# Side-chain swaps in a nanobody against a stress-response A/B barrel protein

We started from a 125-residue nanobody that had no reliably predicted position on its target, a stress-response A/B barrel domain-containing protein from Burkholderiales. All structures and binding effects here were inferred by computation, and none was observed experimentally.

Target sequence: MIKHIAMWRLKLDEGETRESAFAAIRSAIAAQRGRIPGLLESEAGLNFSTSSKALDVAVYTVFTDREALAAYHAHPVHMETRAKVDRYLSAGCMVDYEIG

Starting nanobody: DVQLVESGGGLVQPGGSLRLSCAASGRTFSGSTTGWFRQAPGKEREFVVAIMSSGSTVDAVSLEGRFTISRDNAKNTVYLQINSLRPEDTAVYYCASYFPPDDDPSSPGEGEFYWGQGTLVTVSS

Co-folded model of the target and the binder:
């Protein structure tokens, strides 16, 4: 199984809060459920830490194999998700690793 | 820096056709997945069509095949052909592309999405 973990800082327009942006992100991530082949689990989390090194949001996903992860990045459902959430996101990083 | 620049929008009559272009700089489309999205006034941005690195395409079922994407790797440009235009096709059209991490060991290790600024298509009734 493949773990894909992505993290971002939030970019907030006037009138937006970390909580309102996260709610939109969480909703968009949840809408992918059952629509992407080989996506086994997904989760979004809002970071409660206040360190200057802390990013704001994490999205945690699990895939059957590396091919499923590659297909996810190109999948229209994922592109629709990015269309809804991309405006909130900046400064991203990611980790991909394999487990048992 | 990566930039995507759309062009070709304008005012067209119902039943007409229009071809939009999306030119990239900083990265090449040949290894990416690129798509077209649109946003009508007061609505959420919606998926129209995408072309994968393989050259395979996927379109939104509701658009009835009226939208065709193609890629010219030599010009580093992706096109959207829109046929049988309807008033409800009026929207700002955006090009978006996922670029996987490049092979440069000094580059950040994450692939990124980039969006163009959009080009307005108006279909007069």
């Amino acid at each position: 199984m493949i773990k894909h973990i992505a993290m971002w800082r939030l970019k907030l327009d006037e009138g937006e809060t970390r909580e309102s942006a996260f709610a939109a992100i969480r909703s968009a991530i949840a809408a992918q459920r059952g629509r992407i082949p080989g996506l086994l689990e997904s989760e979004a989390g809002l970071n409660f830490s206040t360190s200057s090194k802390a990013l704001d949001v994490a999205v945690y996903t699990v895939f059957t194999d590396r091919e499923a992860l590659a297909a996810y990045h190109a999948h229209p459902v994922h592109m629709e998700t990015r269309a809804k959430v991309d405006r909130y996101l900046s400064a991203g990083c990611m980790v991909d690793y394999e487990i048992g | 820096d990566v930039q995507l620049v759309e062009s070709g929008g304008g005012l067209v009559q119902p039943g007409g056709s229009l071809r939009l272009s999306c030119a990239a700089s900083g990265r090449t489309f040949s290894g990416s997945t690129t798509g077209w999205f649109r946003q009508a006034p007061g609505k959420e941005r919606e998926f129209v069509v995408a072309i994968m690195s393989s050259g395979s395409t996927v379109d939104a079922v509701s658009l009835e095949g009226r939208f065709t994407i193609s890629r010219d790797n030599a010009k580093n440009t992706v096109y959207l052909q829109i046929n049988s235009l309807r008033p409800e096709d009026t929207a700002v059209y955006y090009c978006a592309s996922y670029f996987p991490p490049d092979d440069d060991p000094s580059s950040p290790g994450e692939g990124e999405f980039y969006w163009g600024q959009g080009t307005l298509v108006t279909v007069s009734s």

Numbering runs sequentially along each chain, without an antibody scheme. Every swap was made in the nanobody, and each variant was compared with the working design, the best one up to that point.

## 1. T33P/T34L/E110D

With T33P/T34L/E110D, predicted binding was essentially unchanged. Two CDR1 threonines became nonpolar and a CDR3 acid was shortened, but the nanobody still had no convincing placement. We kept the starting design.

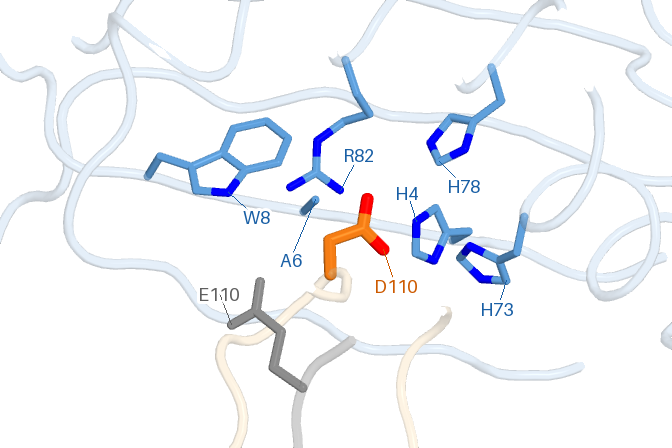
E110D, with the old binder overlaid on the new pose, showing the old side chain in gray, the new one in orange and target H4, A6, W8, H73, H78 and R82 in blue. Only one of the repeated predictions is pictured each time, with dashes for its possible hydrogen bonds; the text counts only contacts that most of the models share.

## 2. G109Y/E110Q

G109Y/E110Q was predicted to be neutral. Adding a ring to CDR3 and removing the charge next door left the placement just as uncertain, and neither swap was retained.

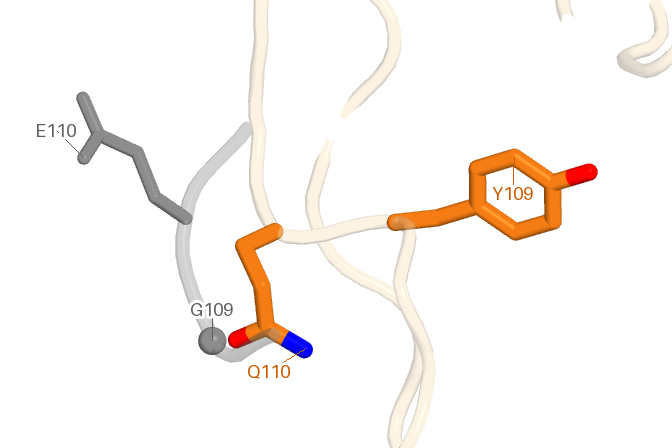
E110Q and G109Y, with the old binder overlaid on the new pose and no target residue near enough to draw.

## 3. T33V/A50R/E110Y

For T33V/A50R/E110Y, predicted affinity was lower. The variant removed a hydroxyl from CDR1, added a long cation to CDR2 and put a ring in CDR3. Without a dependable pose, we could not trace the decline to any contact.

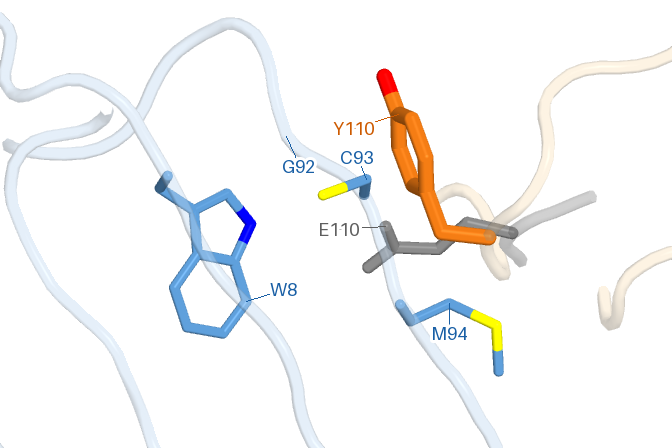
E110Y with target W8, G92, C93 and M94.

## 4. G35L/Y98R/F113I

G35L/Y98R/F113I was computed to be unfavorable. CDR1 gained bulk and CDR3 gave up two aromatic rings, but again there was no trustworthy interface to interpret.

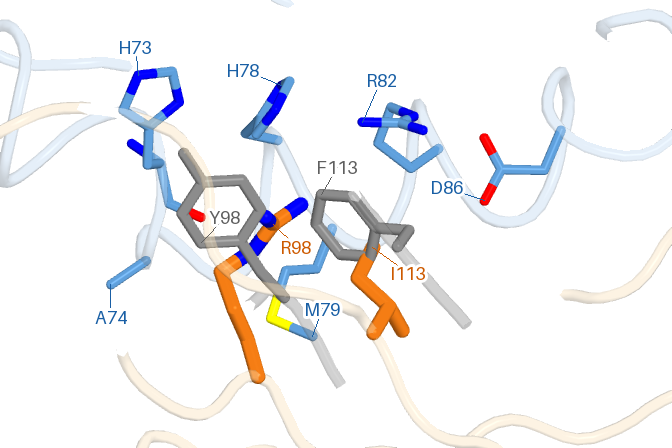
F113I and Y98R with target H73, A74, H78, M79, R82 and D86.

## 5. G35E/Y98F/F113Y

G35E/Y98F/F113Y also reduced predicted binding. Here both rings stayed, while a glycine became an acid. The placement remained unresolved, and so did the cause. The starting sequence was still our working design.

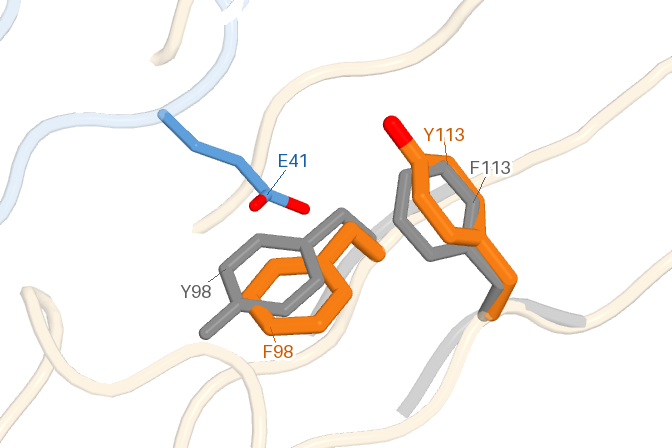
F113Y and Y98F, with the old binder overlaid on the new pose and target E41 drawn.

## 6. S107G/P108G

With S107G/P108G, predicted affinity was much higher, and a credible pose emerged. The new CDR3 glycines only grazed the target, around its R66. The substantial contacts lay elsewhere: nanobody T33 hydrogen-bonded to the backbone of target A74, Y98 rested on target H73 and A74, and F113 lay against target M79 and R82. Nanobody E110 formed a salt bridge with that same arginine.

Proline restricts a backbone and glycine frees it, so the pair may have let the loop settle against this helical surface. This became the working design.

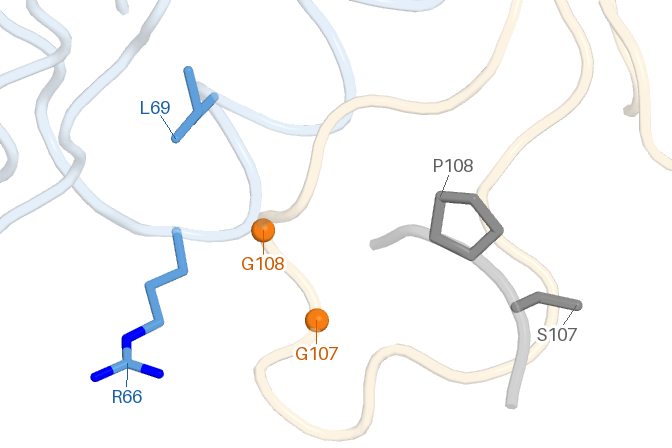
P108G and S107G, with the old binder overlaid on the new pose and target R66 and L69 drawn.

## 7. T33W/Y98Q/F113Q

T33W/Y98Q/F113Q was predicted to be strongly deleterious. The pose became uncertain again. Tryptophan replaced the small threonine that had bonded to target A74, and polar glutamines replaced two rings that had covered the helical surface. Either crowding or lost packing could have been responsible.

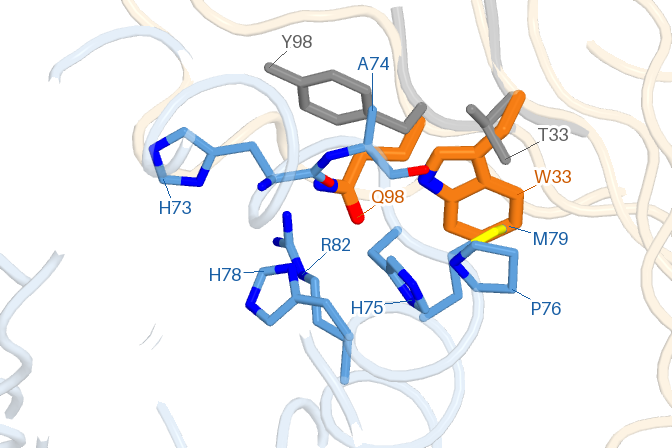
T33W and Y98Q, with the variant overlaid on the earlier design's pose and target H73, A74, H75, P76, H78, M79 and R82 drawn.

## 8. Y98L/G107N/E110W

Predicted binding improved greatly with Y98L/G107N/E110W. Where Y98 had met target H73 and A74, leucine nestled against A74, H78, M79 and R82. At nanobody position 110, tryptophan gave up the salt bridge but reached target A6, W8, G92, C93 and M94, while its backbone hydrogen-bonded to target R82. N107 made no lasting contact.

Nanobody P100, P101 and F113 also picked up packing, although T33 and F37 lost some. Broader nonpolar coverage was a plausible explanation, but no single swap could take the credit. All three entered the working design.

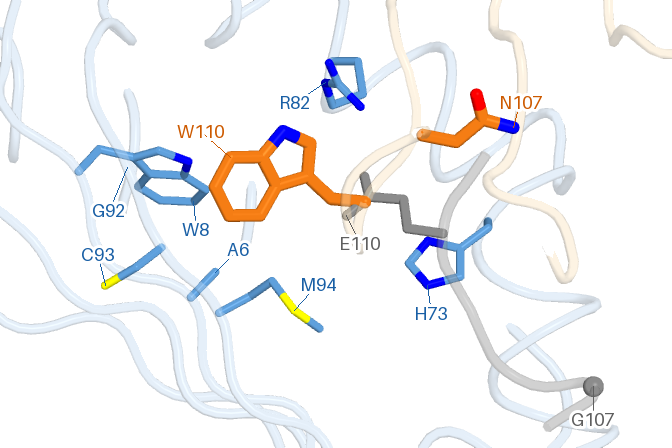
E110W and G107N with target A6, W8, H73, R82, G92, C93 and M94.

## 9. S106D/F113M

Predicted affinity fell with S106D/F113M. Nanobody position 106 had no steady contact as either residue. F113 had spanned target M79, R82, A83 and D86, whereas methionine missed D86, and nanobody L98 slipped off target H78 and R82. A broad, rigid ring seemed to suit this helix better than a flexible chain. We discarded the variant.

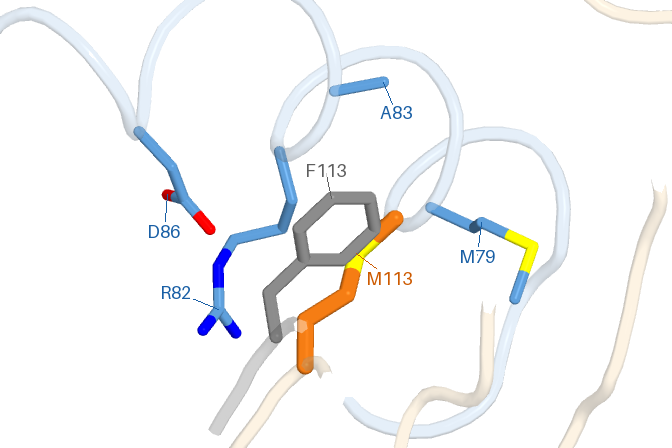
F113M with target M79, R82, A83 and D86.

## 10. N107S/W110L/F113M

N107S/W110L/F113M was predicted to be deleterious. Leucine at 110 kept the backbone bond to target R82, but of tryptophan's packing partners it held only W8. M113 covered just target M79 and R82, and position 107 stayed out of contact. Nanobody L98 and P100 lost packing too, though F37 regained target E80. Thinner coverage probably mattered, and the working design stood.

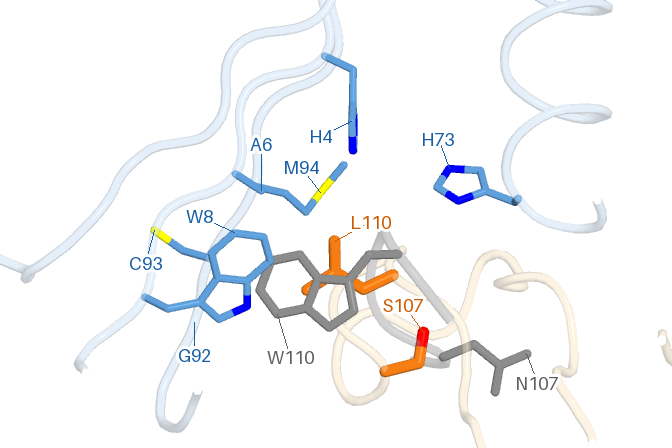
W110L and N107S with target H4, A6, W8, H73, G92, C93 and M94.

## 11. V58Y/S106D/W110E

V58Y/S106D/W110E was computed to be favorable. In CDR2, valine had touched only target P76, while tyrosine extended to V77 and hydrogen-bonded to R35 in a target loop. Glutamate returned to position 110, covering less than tryptophan but keeping target A6, W8 and the backbone bond to R82, and adding a hydrogen bond to target H4. D106 made no stable contact, and nanobody L98 lost target H78.

The new polar bonds may have outweighed the lost packing, and they suggested that tryptophan's bulk was dispensable. We carried all three swaps forward.

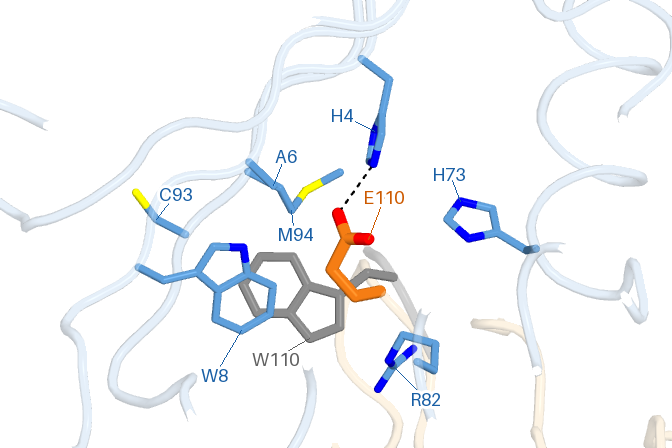
W110E with target H4, A6, W8, H73, R82, C93 and M94.

## 12. P101I/F113I

P101I/F113I sharply reduced predicted binding. P101 had leaned on target H73, but isoleucine found no steady partner. I113 kept only target R82 from the stretch that phenylalanine had covered. Nanobody T33, L98 and P100 also lost contacts, despite a new backbone bond from G111 to target R82. Shape apparently mattered, since both replacements were hydrophobic. Neither was kept.

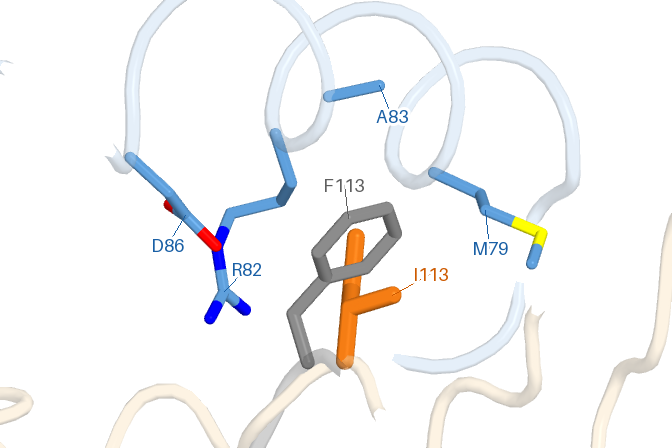
F113I with target M79, R82, A83 and D86.

## 13. P105S/G108P/E112D

For P105S/G108P/E112D, predicted affinity was lower. These CDR3 positions hardly met the target: 105 stayed clear, P108 brushed target M94, and the shorter acid at 112 lost a faint touch on target R82. Yet nanobody P100 came away from target H73 and A74. Moving a proline from 105 to 108 may have reshaped the loop, so the working design kept its glycine.

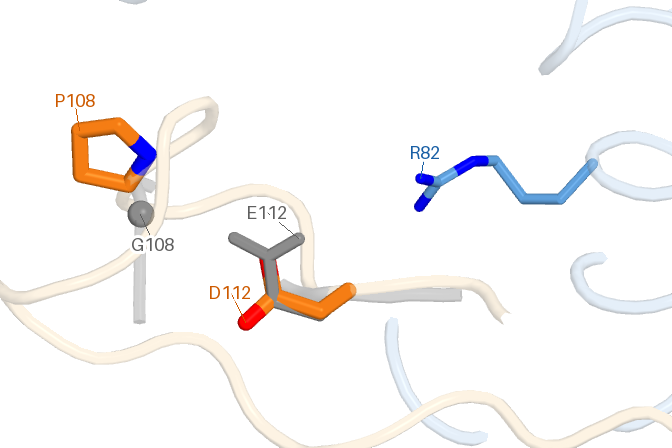
E112D and G108P with target R82.

## 14. A96F/E112Q

A96F/E112Q was computed to be highly unfavorable. Phenylalanine pressed on target M79, which alanine had only skimmed, and Q112 lost the glancing contact with target R82. Meanwhile, nanobody T33 lost its hydrogen bond, and A50 and M52 left target P76, with F47 taking up P76 and M52 shifting to target A74. The added ring may have pushed the interface out of register. We set this variant aside.

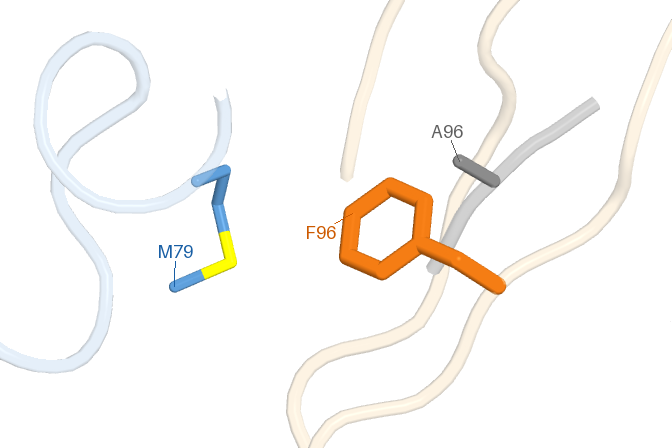
A96F with target M79.

## 15. T33I/A50L

Predicted affinity was far lower with T33I/A50L. Isoleucine packed against target A74 and M79 but had no hydroxyl to bond with the A74 backbone. Leucine at 50 added target M79 to alanine's contact with P76. Although G111 gained a backbone bond, nanobody F37, F47 and Y58 all lost packing. Larger side chains seemed to cost their neighbors more than they contributed, and we kept the smaller ones.

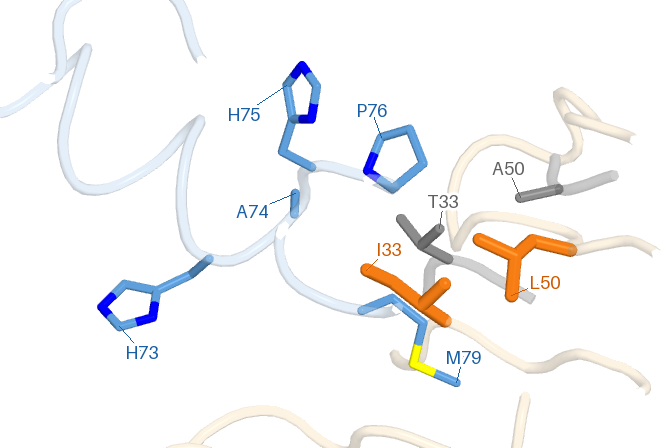
T33I and A50L with target H73, A74, H75, P76 and M79.

## 16. T34M/M52V/P100L

T34M/M52V/P100L reduced predicted binding. Each position kept its partners: 34 just brushed target M79, 52 sat on target P76, and 100 lay against target H73 and A74. Nanobody L98 and G111 even gained contacts. The contacts therefore did not explain the decline, and the working design stayed as it was.

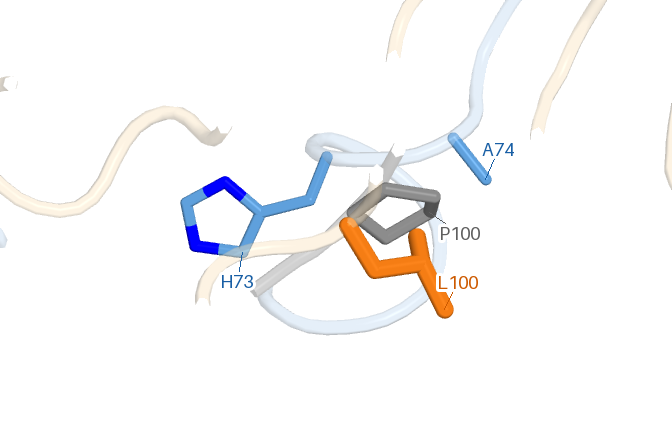
P100L with target H73 and A74.

## 17. S32A/S54G

S32A/S54G left predicted binding about the same. Neither serine, in CDR1 or CDR2, had held a steady contact, and nor did its smaller replacement. Their hydroxyls appeared unimportant, but with nothing gained we did not adopt the swaps.

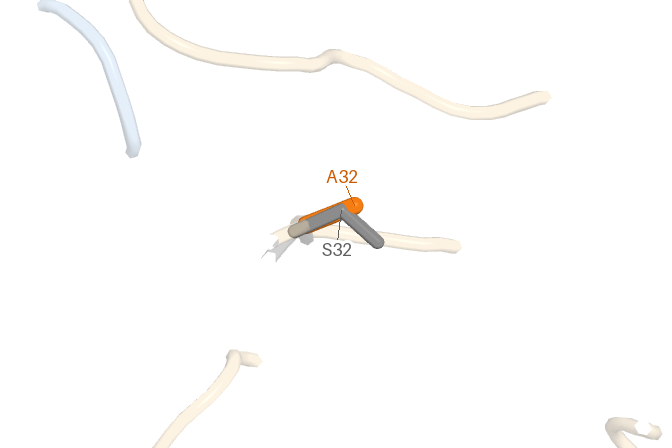
S32A, with no target residue near enough to draw.

## 18. M52L/Y58V

With M52L/Y58V, predicted affinity dropped steeply. Leucine sat on target P76 as methionine had. Valine at 58 also kept P76, but gave up target V77 and the hydrogen bond to R35. Nanobody P100 lost target A74, while G111 gained its backbone bond. Together with variant 11, this pointed to the value of tyrosine, though neither variant isolated it. We retained M52 and Y58.

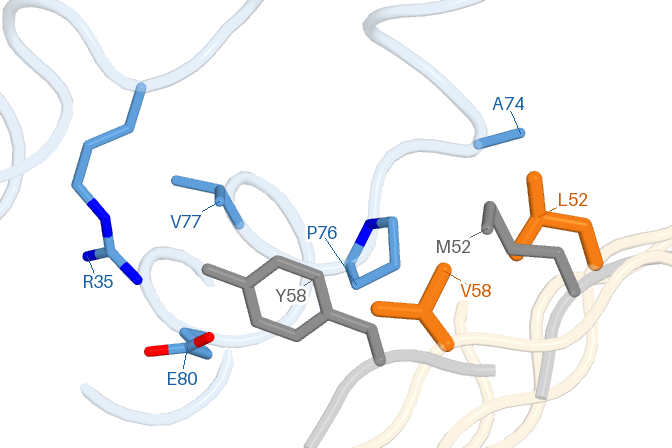
Y58V and M52L with target R35, A74, P76, V77 and E80.

## 19. S97L/P100Q

S97L/P100Q was predicted to be deleterious. Position 97 made only marginal contact with target M79 as either residue. Glutamine at 100 stayed on target H73 and hydrogen-bonded to its backbone, but left A74. Nanobody L98 lost target R82, and P101 lost target H73. As with leucine in variant 16, removing this proline may have loosened the loop, and neither swap was kept.

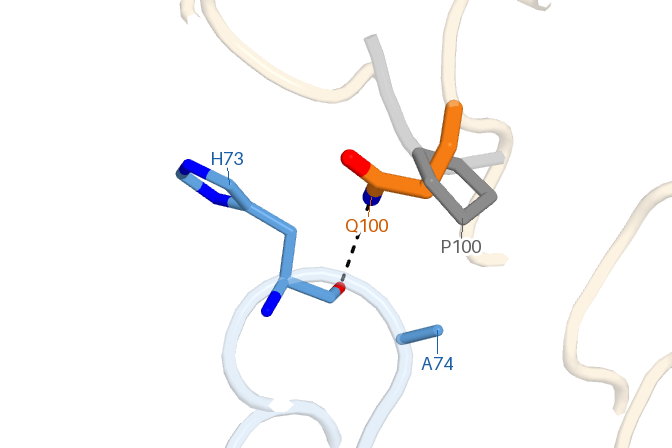
P100Q with target H73 and A74.

## The resulting design

The best design overall was variant 11, which differed from the start by V58Y/Y98L/S106D/S107N/P108G. It had a confidently modelled interface, and its predicted binding was greatly improved.

Final nanobody: DVQLVESGGGLVQPGGSLRLSCAASGRTFSGSTTGWFRQAPGKEREFVVAIMSSGSTYDAVSLEGRFTISRDNAKNTVYLQINSLRPEDTAVYYCASLFPPDDDPDNGGEGEFYWGQGTLVTVSS

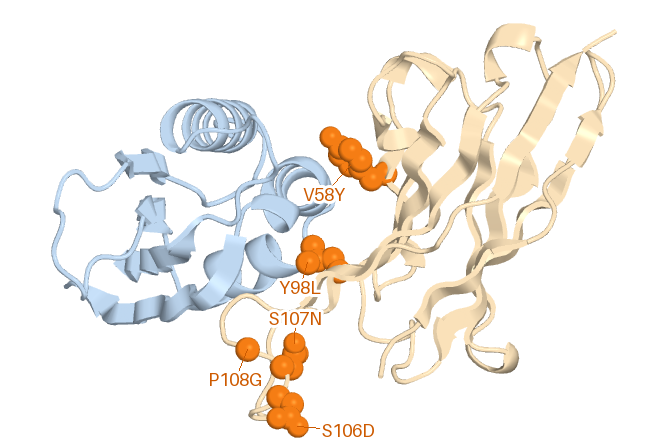
The whole final complex, with the target in pale blue, the nanobody in pale orange and side chains that differ from the start as orange spheres.

## What the predictions favored for this target

The interface centered on the target's largely helical stretch from H73 to D86. Because swaps always came in groups, the preferences at individual positions remained inferences.

Along that stretch, the predictions favored well-fitted nonpolar side chains. Nanobody L98 covered target M79 and R82, the ring of F113 ran from target M79 to D86, and prolines 100 and 101 met the H73 end. Small A50 and flexible M52 shared target P76, while framework residues F37, F47 and W115 supplied packing around target M79, E80 and A83.

They also favored polar groups with specific partners: the hydroxyl of nanobody T33 for the backbone of target A74, tyrosine at 58 to reach target R35 over P76 and V77, and glutamate at 110 to bond with target H4 beside A6 and W8. Glycine at 108 appeared useful for the freedom it gave CDR3.

The changes to avoid, by these predictions, were added bulk at nanobody positions 33, 50 and 96, loss of the ring at 58 or 113, replacement of proline 100 or 101, and a proline at 108. An extra contact was no advantage in the models when the surrounding fit suffered.